Student: What are the two sequences?

Tutor: The target is a phage protein: MAIYKDVMGTLVRVLAADNIDNSTKQSWQKLIDADLRQGGTGSTISVRDKFDYDCCLYALLHRELASAHWDVLVAKYSTHKANKVAAIGRLVSRMTSPAPQLFVFKALTAWAIPKLKGEQSGKRSTDMIVLPVEFYDMNTWDPDASPERTRRNWRAGIHKRLEQLEEAAVIHATEIFDAEQIFLDAA

The starting design is a 65-residue helical minibinder: MDEFLRRFAAIFKEFAEHPEKFSASDIEVFLLFLELLMPDATDEEDREILEKMYRRLEKELERRQ

A model of the two together, with the target as the first chain:
């Protein structure tokens, strides 16, 4: 049985597995079938068993985390495009900020989907959402052209709230994992 | 999901009503988000709202070309 070692590694792995496409599932099925033909009697955990544990842990987190904590983790770490976008939208609705809603939306989206190299090459064929480079220019986030110092303060406040929420979510996830005894030899 | 779609529309009311006010890159991101969310819309009325928003944004990009 695969043993999870730490909270952040587990969260990233579990949420990165959120979007498994058909070709990935077919590859996992082929590995499982090959293992069965060879007798499957090793001491190592099979690919299917690791996937099943990650799916169970995903469901546990979704069930037990507060909705805001779940949303911030999905927005930042999920590879499932629709789930990620939906989580971003729910977070924008909950954000307390003096900034206009468009600014909040774009600041939060840019935080959750950081600028990446090669974004043009992978937009339609990758597991990741790729945004136009211009989206990351804060000067384009406020059509009312508020002073730059004001915009910087708005972005900093939004980022701070998101970082605090993520930290709280990780603490809560740690408590859930400890209660379920997910980690071997964690002490 | 239906509550999320209503909140999404409320957040981006200005996008939905006045797409001409926004950059091409903003409109492209909005179209991407709509494409990702439309398959999960189960209510026919909600789907029609998202489709109308999508077509409005598409027409604005075409107009700029």
């Amino acid at each position: 049985m695969a043993i999870y070692k730490d909270v952040m590694g587990t969260l990233v792995r579990v949420l990165a597995a959120d979007n498994i496409d058909n070709s990935t599932k077919q590859s996992w099925q082929k590995l499982i079938d090959a293992d069965l033909r060879q007798g499957g009697t090793g001491s190592t955990i099979s690919v299917r068993d690791k996937f099943d544990y990650d799916c169970c842990l995903y469901a546990l987190l979704h069930r037990e985390l507060a909705s805001a904590h779940w949303d911030v983790l999905v927005a930042k770490y999920s590879t499932h495009k629709a789930n990620k976008v939906a989580a971003i939208g729910r977070l924008v609705s909950r954000m307390t900020s003096p900034a206009p809603q468009l600014f909040v939306f774009k600041a939060l989206t840019a935080w959750a989907i950081p600028k990446l190299k090669g974004e043009q090459s992978g937009k339609r064929s990758t597991d990741m959402i790729v945004l136009p480079v211009e989206f990351y220019d804060m000067n384009t986030w406020d059509p009312d052209a508020s002073p730059e110092r004001t915009r910087r303060n708005w972005r900093a406040g939004i980022h701070k709230r998101l970082e605090q929420l993520e930290e709280a979510a990780v603490i809560h996830a740690t408590e859930i994992f400890d209660a379920e005894q997910i980690f071997l030899d964690a002490a | 999901m239906d509550e999320f779609l209503r909140r999404f529309a409320a957040i981006f009311k200005e996008f939905a009503e006045h797409p001409e006010k926004f950059s091409a890159s903003d409109i492209e991101v909005f179209l991407l988000f709509l494409e990702l969310l439309m398959p999960d819309a189960t209510d026919e009325e909600d789907r029609e709202i998202l489709e109308k928003m999508y077509r409005r944004l598409e027409k604005e990009l075409e107009r700029r070309q």

Student: Where do they meet?

Tutor: The binder's first two helices lie against target helices bearing Val85, Ala86, Leu102, Phe105 and Lys106, and a loop bearing Leu131 and Pro132. Every structure and binding effect here is computed, not measured.

Student: What happens with F22Y, in the binder's first loop, and D26N, in helix 2?

Tutor: The pair is expected to reduce affinity. Tyr22 rests on the target's Leu102 just as Phe22 does. Asn26 hydrogen-bonds to the target's Lys106 and Thr140 backbone but forfeits the salt bridge to Lys106. Losing that charge may matter, though the mutations aren't separated.

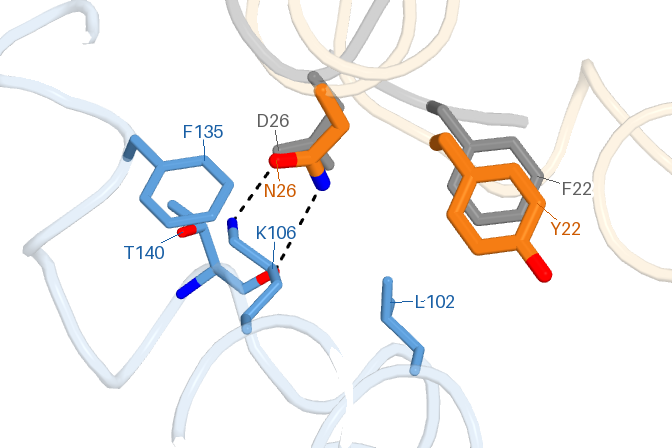
D26N and F22Y near target Leu102, Lys106 and Thr140, with old side chains gray, new ones orange and target residues blue. Dashes in these pictures mark polar contacts in a single prediction; the text goes by what most predictions agree on, which may be fewer bonds.

Student: And F4V, in helix 1, with F22L?

Tutor: This variant is expected to enhance affinity and becomes the working design. Position 4 moves from the target's Ala86 and Gly89 to Arg90, while Leu22 keeps Leu102. The binder's Leu5, Phe15 and Val29 gain contacts, so smaller side chains may let it settle differently.

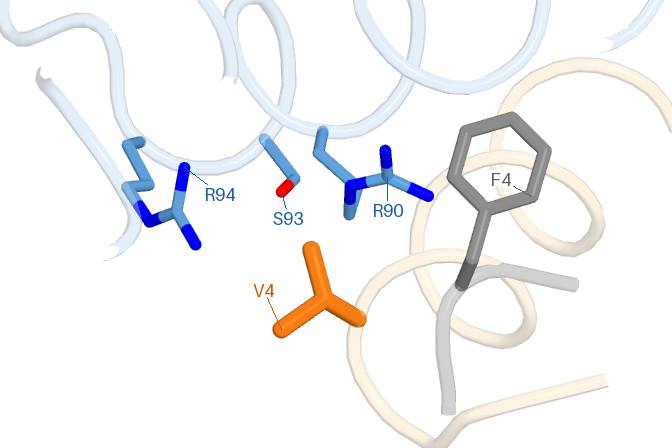
F4V near target Arg90, Ser93 and Arg94, with the old binder overlaid on the new pose.

Student: What about I11T in helix 1 and L36V in helix 2?

Tutor: Together they are expected to reduce affinity. Thr11, like isoleucine, only grazes the target, and Val36 still meets its Lys81, Ala82 and Val85. Both offer less nonpolar surface, perhaps explaining why the binder's Leu5, Phe8 and Phe33 lose contacts.

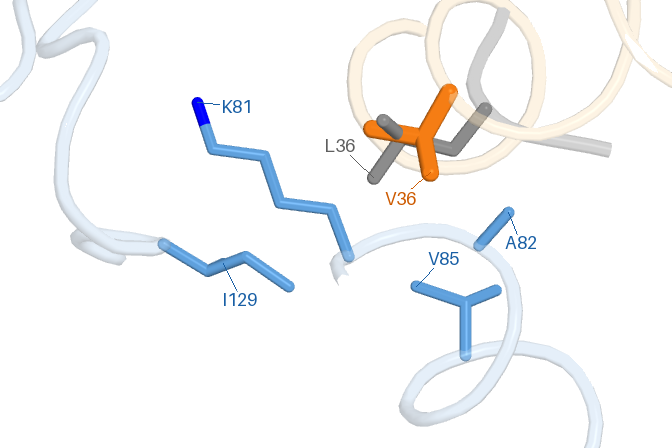
L36V beside target Lys81, Ala82, Val85 and Ile129.

Student: How do R7G and I11V, both in helix 1, fare?

Tutor: They are expected to enhance affinity, and both are carried forward. Neither arginine nor glycine at 7 makes much contact, but Val11 now sits against the target's Phe105, and the binder's Glu3 forms a salt bridge with Arg94. Some contacts disappear, but trimming this face plausibly seats the helix better.

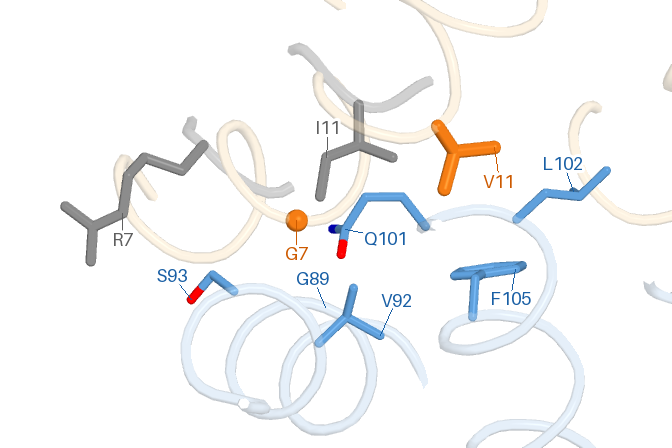
I11V and R7G near target Val92, Ser93 and Phe105.

Student: What do L32Y and D40E do in helix 2?

Tutor: They are expected to leave affinity about unchanged, so the working design stays. Leu32 only brushes the target's Ile129, whereas Tyr32 lies against it and hydrogen-bonds to Lys81. Glu40 reaches Ala82 better than aspartate does. These added contacts bring no evident gain.

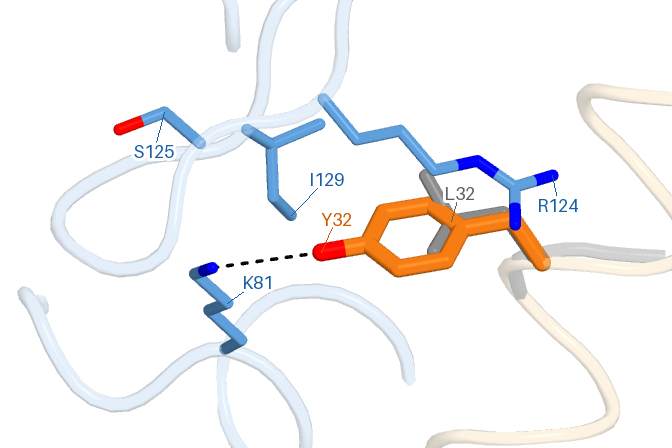
L32Y near target Lys81 and Ile129.

Student: And F33L with L37A, in the same helix?

Tutor: Affinity is expected to fall. Leu33 keeps the target's Val85 and Phe105 but loses Thr109 and Leu131. Ala37 hardly reaches Val85 and gives up Ala86. Together they probably leave this hydrophobic patch underfilled.

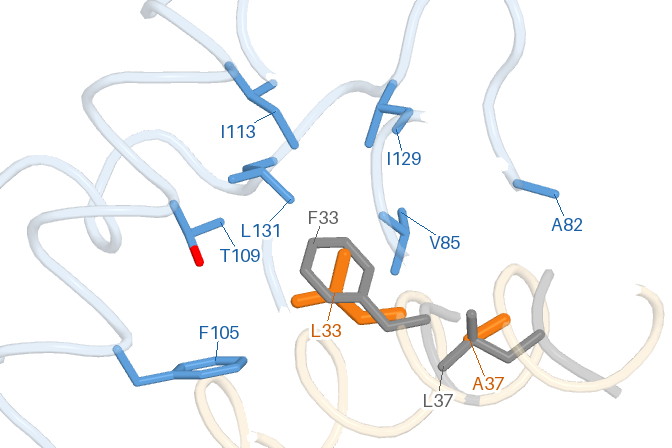
F33L and L37A near target Val85, Phe105, Thr109 and Leu131.

Student: What about E3P and R6H, early in helix 1?

Tutor: That combination is expected to reduce affinity. Position 6 stays marginal either way. Pro3 escapes the like charge of the target's Asp71, but loses the Arg94 salt bridge and most contact with Arg90, likely a poor trade.

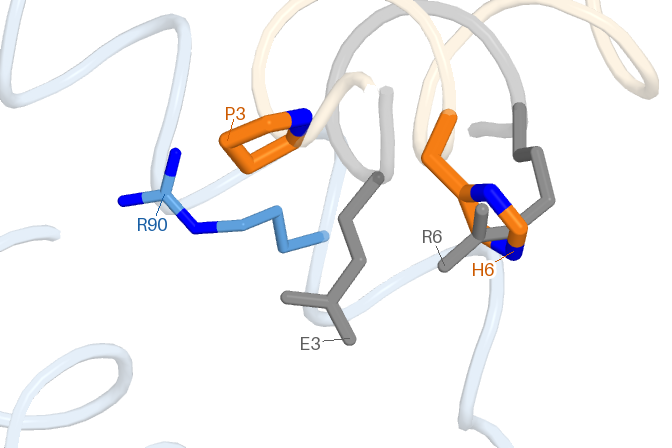
E3P and R6H near target Arg90, with the old binder overlaid on the new pose.

Student: Suppose we combine V11Y and L37N?

Tutor: Lower affinity is expected. Tyr11 adds the target's Val92 and Gln101 to its Phe105 contact, even hydrogen-bonding to the Gln101 backbone. Polar Asn37 bonds to the Ala82 backbone but leaves Val85. The new bonds apparently don't repay the losses, which include binder Glu3's salt bridge and Phe8's contact with Phe105.

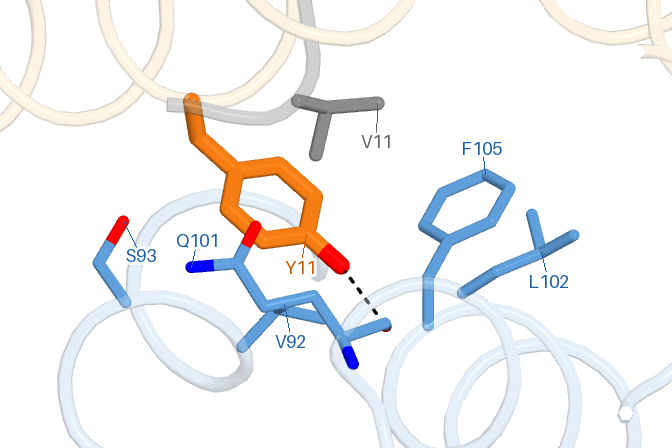
V11Y near target Val92, Gln101 and Phe105, with the old binder overlaid on the new pose.

Student: How about K21M, in the loop, with V29T, in helix 2?

Tutor: This variant is expected to reduce affinity sharply. Lys21 touches the target's Pro143 and pairs with Asp144, while uncharged methionine finds no lasting partner. Thr29 keeps Phe135 but loses Leu131 and Pro132, suggesting a hydroxyl suits that nonpolar spot poorly. Either mutation could dominate.

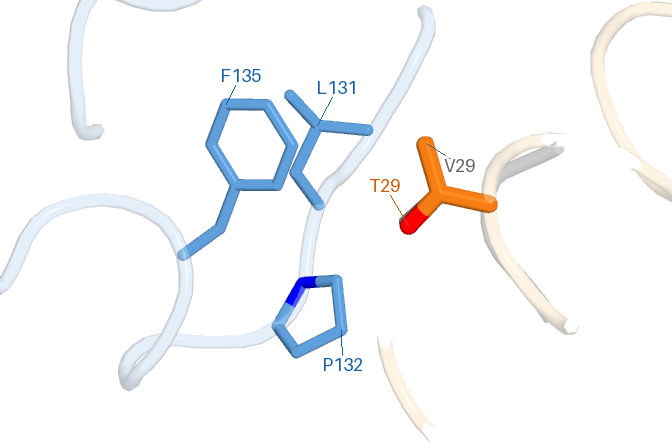
V29T beside target Leu131, Pro132 and Phe135.

Student: And S25N with V29Y, a helical turn apart?

Tutor: They are expected to reduce affinity. Ser25 hydrogen-bonds to the target's Glu134, whereas Asn25 makes no stable contact. Tyr29 keeps Pro132 and Phe135 but loses Leu131. The binder shifts, perhaps to accommodate the ring.

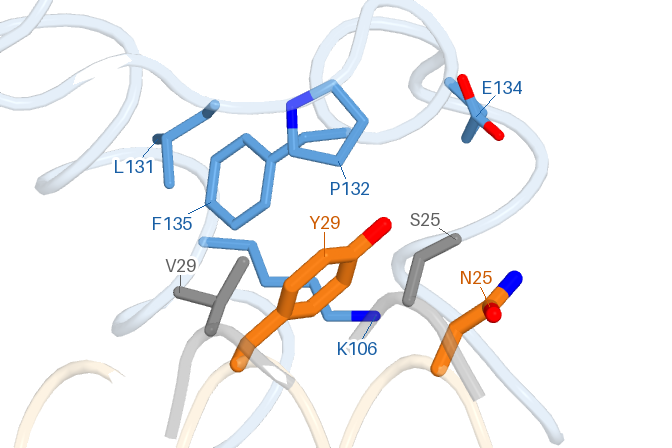
V29Y and S25N near target Leu131, Pro132, Glu134 and Phe135.

Student: What of F30L and L37M in helix 2?

Tutor: The expected result is reduced affinity. Position 30 still meets the target's Phe105, and 37 its Val85 and Ala86, so local contacts don't explain it. Farther away, the binder's Glu3 loses Arg90 and Arg94.

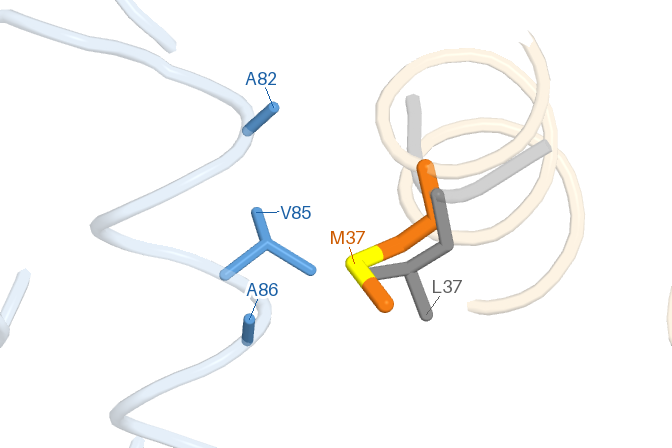
L37M beside target Ala82, Val85 and Ala86.

Student: And R6T with E14D in helix 1?

Tutor: These are expected to reduce affinity. Thr6 loses a faint touch on the target's Ser93. Glu14 hydrogen-bonds to the target's Leu102 backbone, which aspartate, one carbon shorter, seems unable to reach. The binder's Glu3 also loses its salt bridge.

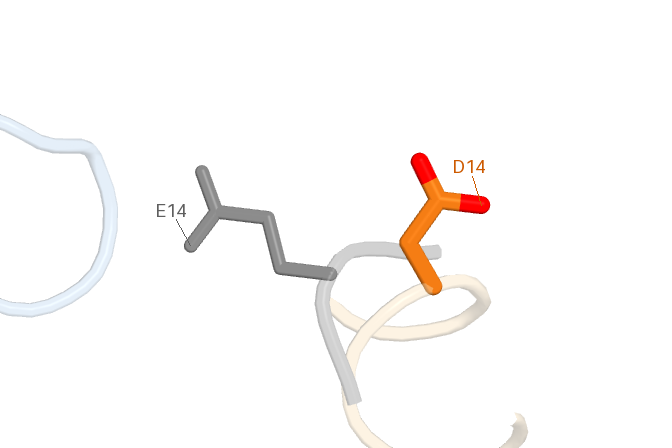
E14D, with the old binder overlaid on the new pose and no target residue close enough to draw.

Student: What happens with D26Y and L37W?

Tutor: A large reduction in affinity is expected. The binder can't be placed reliably, so its new contacts are unknown. Tyrosine cannot keep Asp26's salt bridge to the target's Lys106, and tryptophan may crowd Val85 and Ala86, but that is inference.

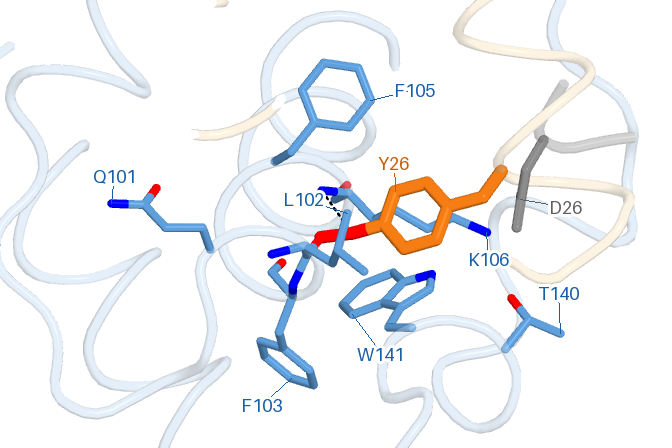
D26Y near target Leu102, Phe105 and Lys106.

Student: What if L32Y is paired with D40M?

Tutor: That is expected to enhance affinity, and both enter the working design. Tyr32 again engages the target's Lys81 and Ile129. Met40 covers Ala82 and Ala86, where aspartate only skims Ala82 and Asn83. The earlier Tyr32 variant differs only in having Glu40, so methionine makes the difference, probably because alanines suit a nonpolar neighbor.

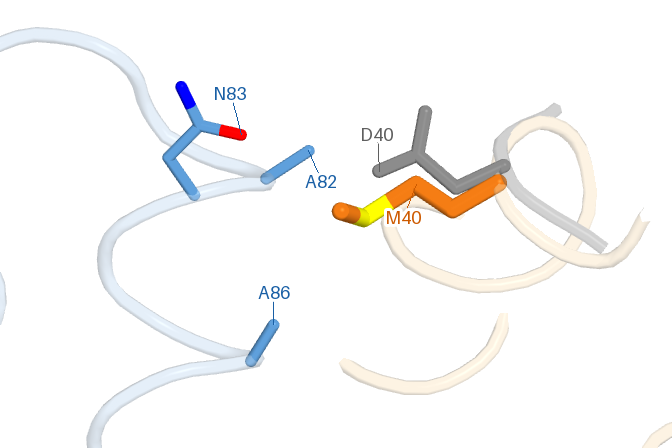
D40M beside target Ala82, Asn83 and Ala86.

Student: And E17K in helix 1 with R56I in helix 3?

Tutor: They are expected to reduce affinity. Neither position contacts the target consistently, before or after. The binder's Val4, Ala10 and Val11 each lose a contact, but the cause is unclear.

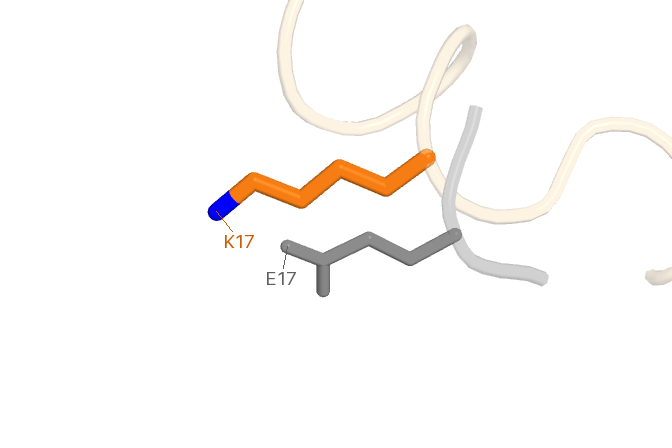
E17K, with no target residue close enough to draw.

Student: How does G7Q with S25V do?

Tutor: Affinity is expected to drop. Gln7 makes only glancing contact, as glycine does. Val25 touches the target's Pro132, Glu134 and Phe135, but lacks serine's hydroxyl for bonding to Glu134. That loss may contribute, along with binder Glu3's broken salt bridge.

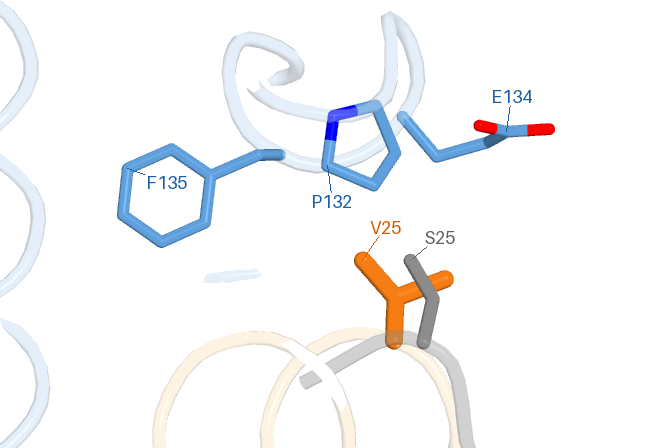
S25V beside target Pro132, Glu134 and Phe135.

Student: What about restoring two starting residues with V4F and V11I?

Tutor: Little change in affinity is expected, and the working design stays. Phe4 keeps the target's Ala86 and trades Arg90 for Gly89, while Ile11 keeps Phe105 but loses Leu102. So the two valines don't seem essential in this background.

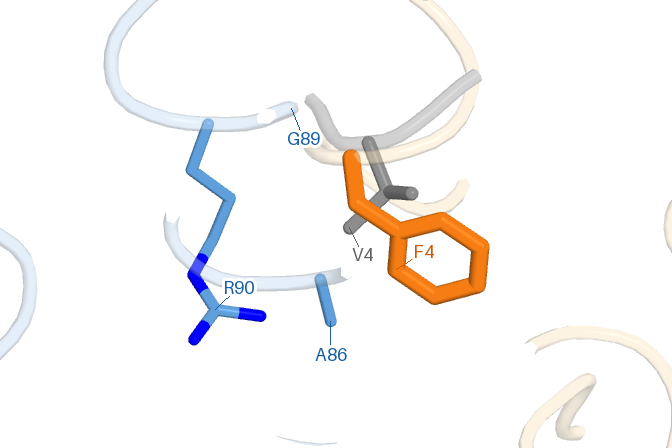
V4F near target Ala86, Gly89 and Arg90.

Student: And G7D with V29I?

Tutor: This pair is expected to reduce affinity. Ile29 keeps valine's partners, the target's Leu131, Pro132 and Phe135. Asp7 only brushes Arg90 and Ser93, while the binder's Glu3 loses Arg90 and Arg94. A side chain at 7 may unsettle that end of the helix, though it isn't isolated here.

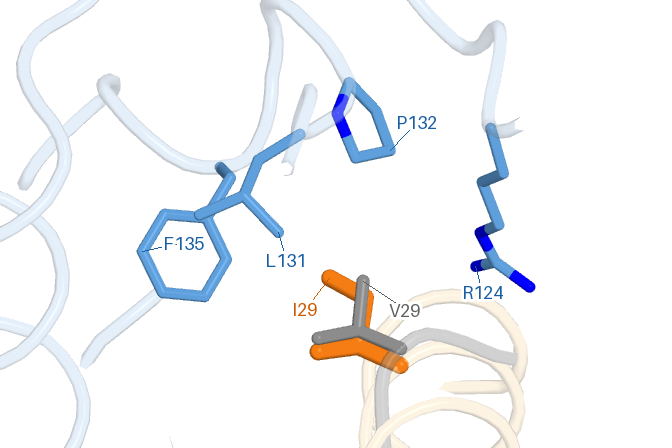
V29I beside target Leu131, Pro132 and Phe135.

Student: Which design is best overall?

Tutor: The one carrying F4V, R7G, I11V, F22L, L32Y and D40M. It has a confidently modelled interface and is predicted to bind far better than the start: MDEVLRGFAAVFKEFAEHPEKLSASDIEVFLYFLELLMPMATDEEDREILEKMYRRLEKELERRQ

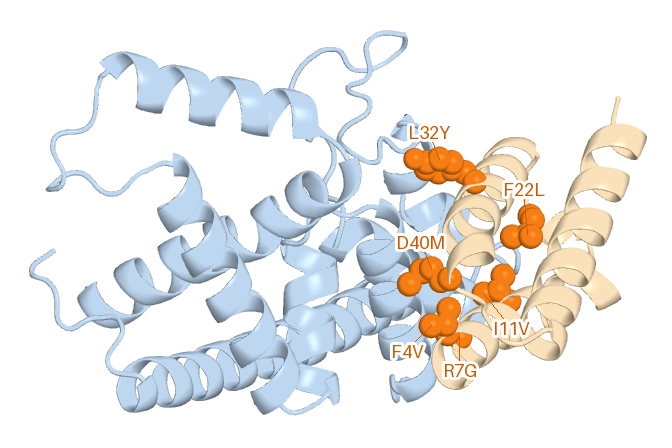
The final complex, with the target pale blue, the binder pale orange and side chains that differ from the start as orange spheres.

Student: So what does this target want from a binder?

Tutor: The predictions favor a hydrophobic core: the binder's Phe8, Val11, Leu22, Phe30, Phe33 and Leu37 over the target's Val85, Ala86, Leu102 and Phe105. Binder Val29 fits against Leu131, Pro132 and Phe135, and Met40 covers Ala82 and Ala86. Glycine suits position 7, while 4 tolerates valine or phenylalanine.

Around that core, they favor matched polar partners, from binder to target: Glu3 to Arg94, Lys21 to Asp144, Ser25 to Glu134 and Asp26 to Lys106, with Tyr32 able to reach Lys81. Since mutations come in pairs, most individual effects remain inferred. Still, the predictions argue against breaking those pairings, shrinking 33 and 37, putting polar side chains in the core, or placing bulky rings at 26, 29 or 37.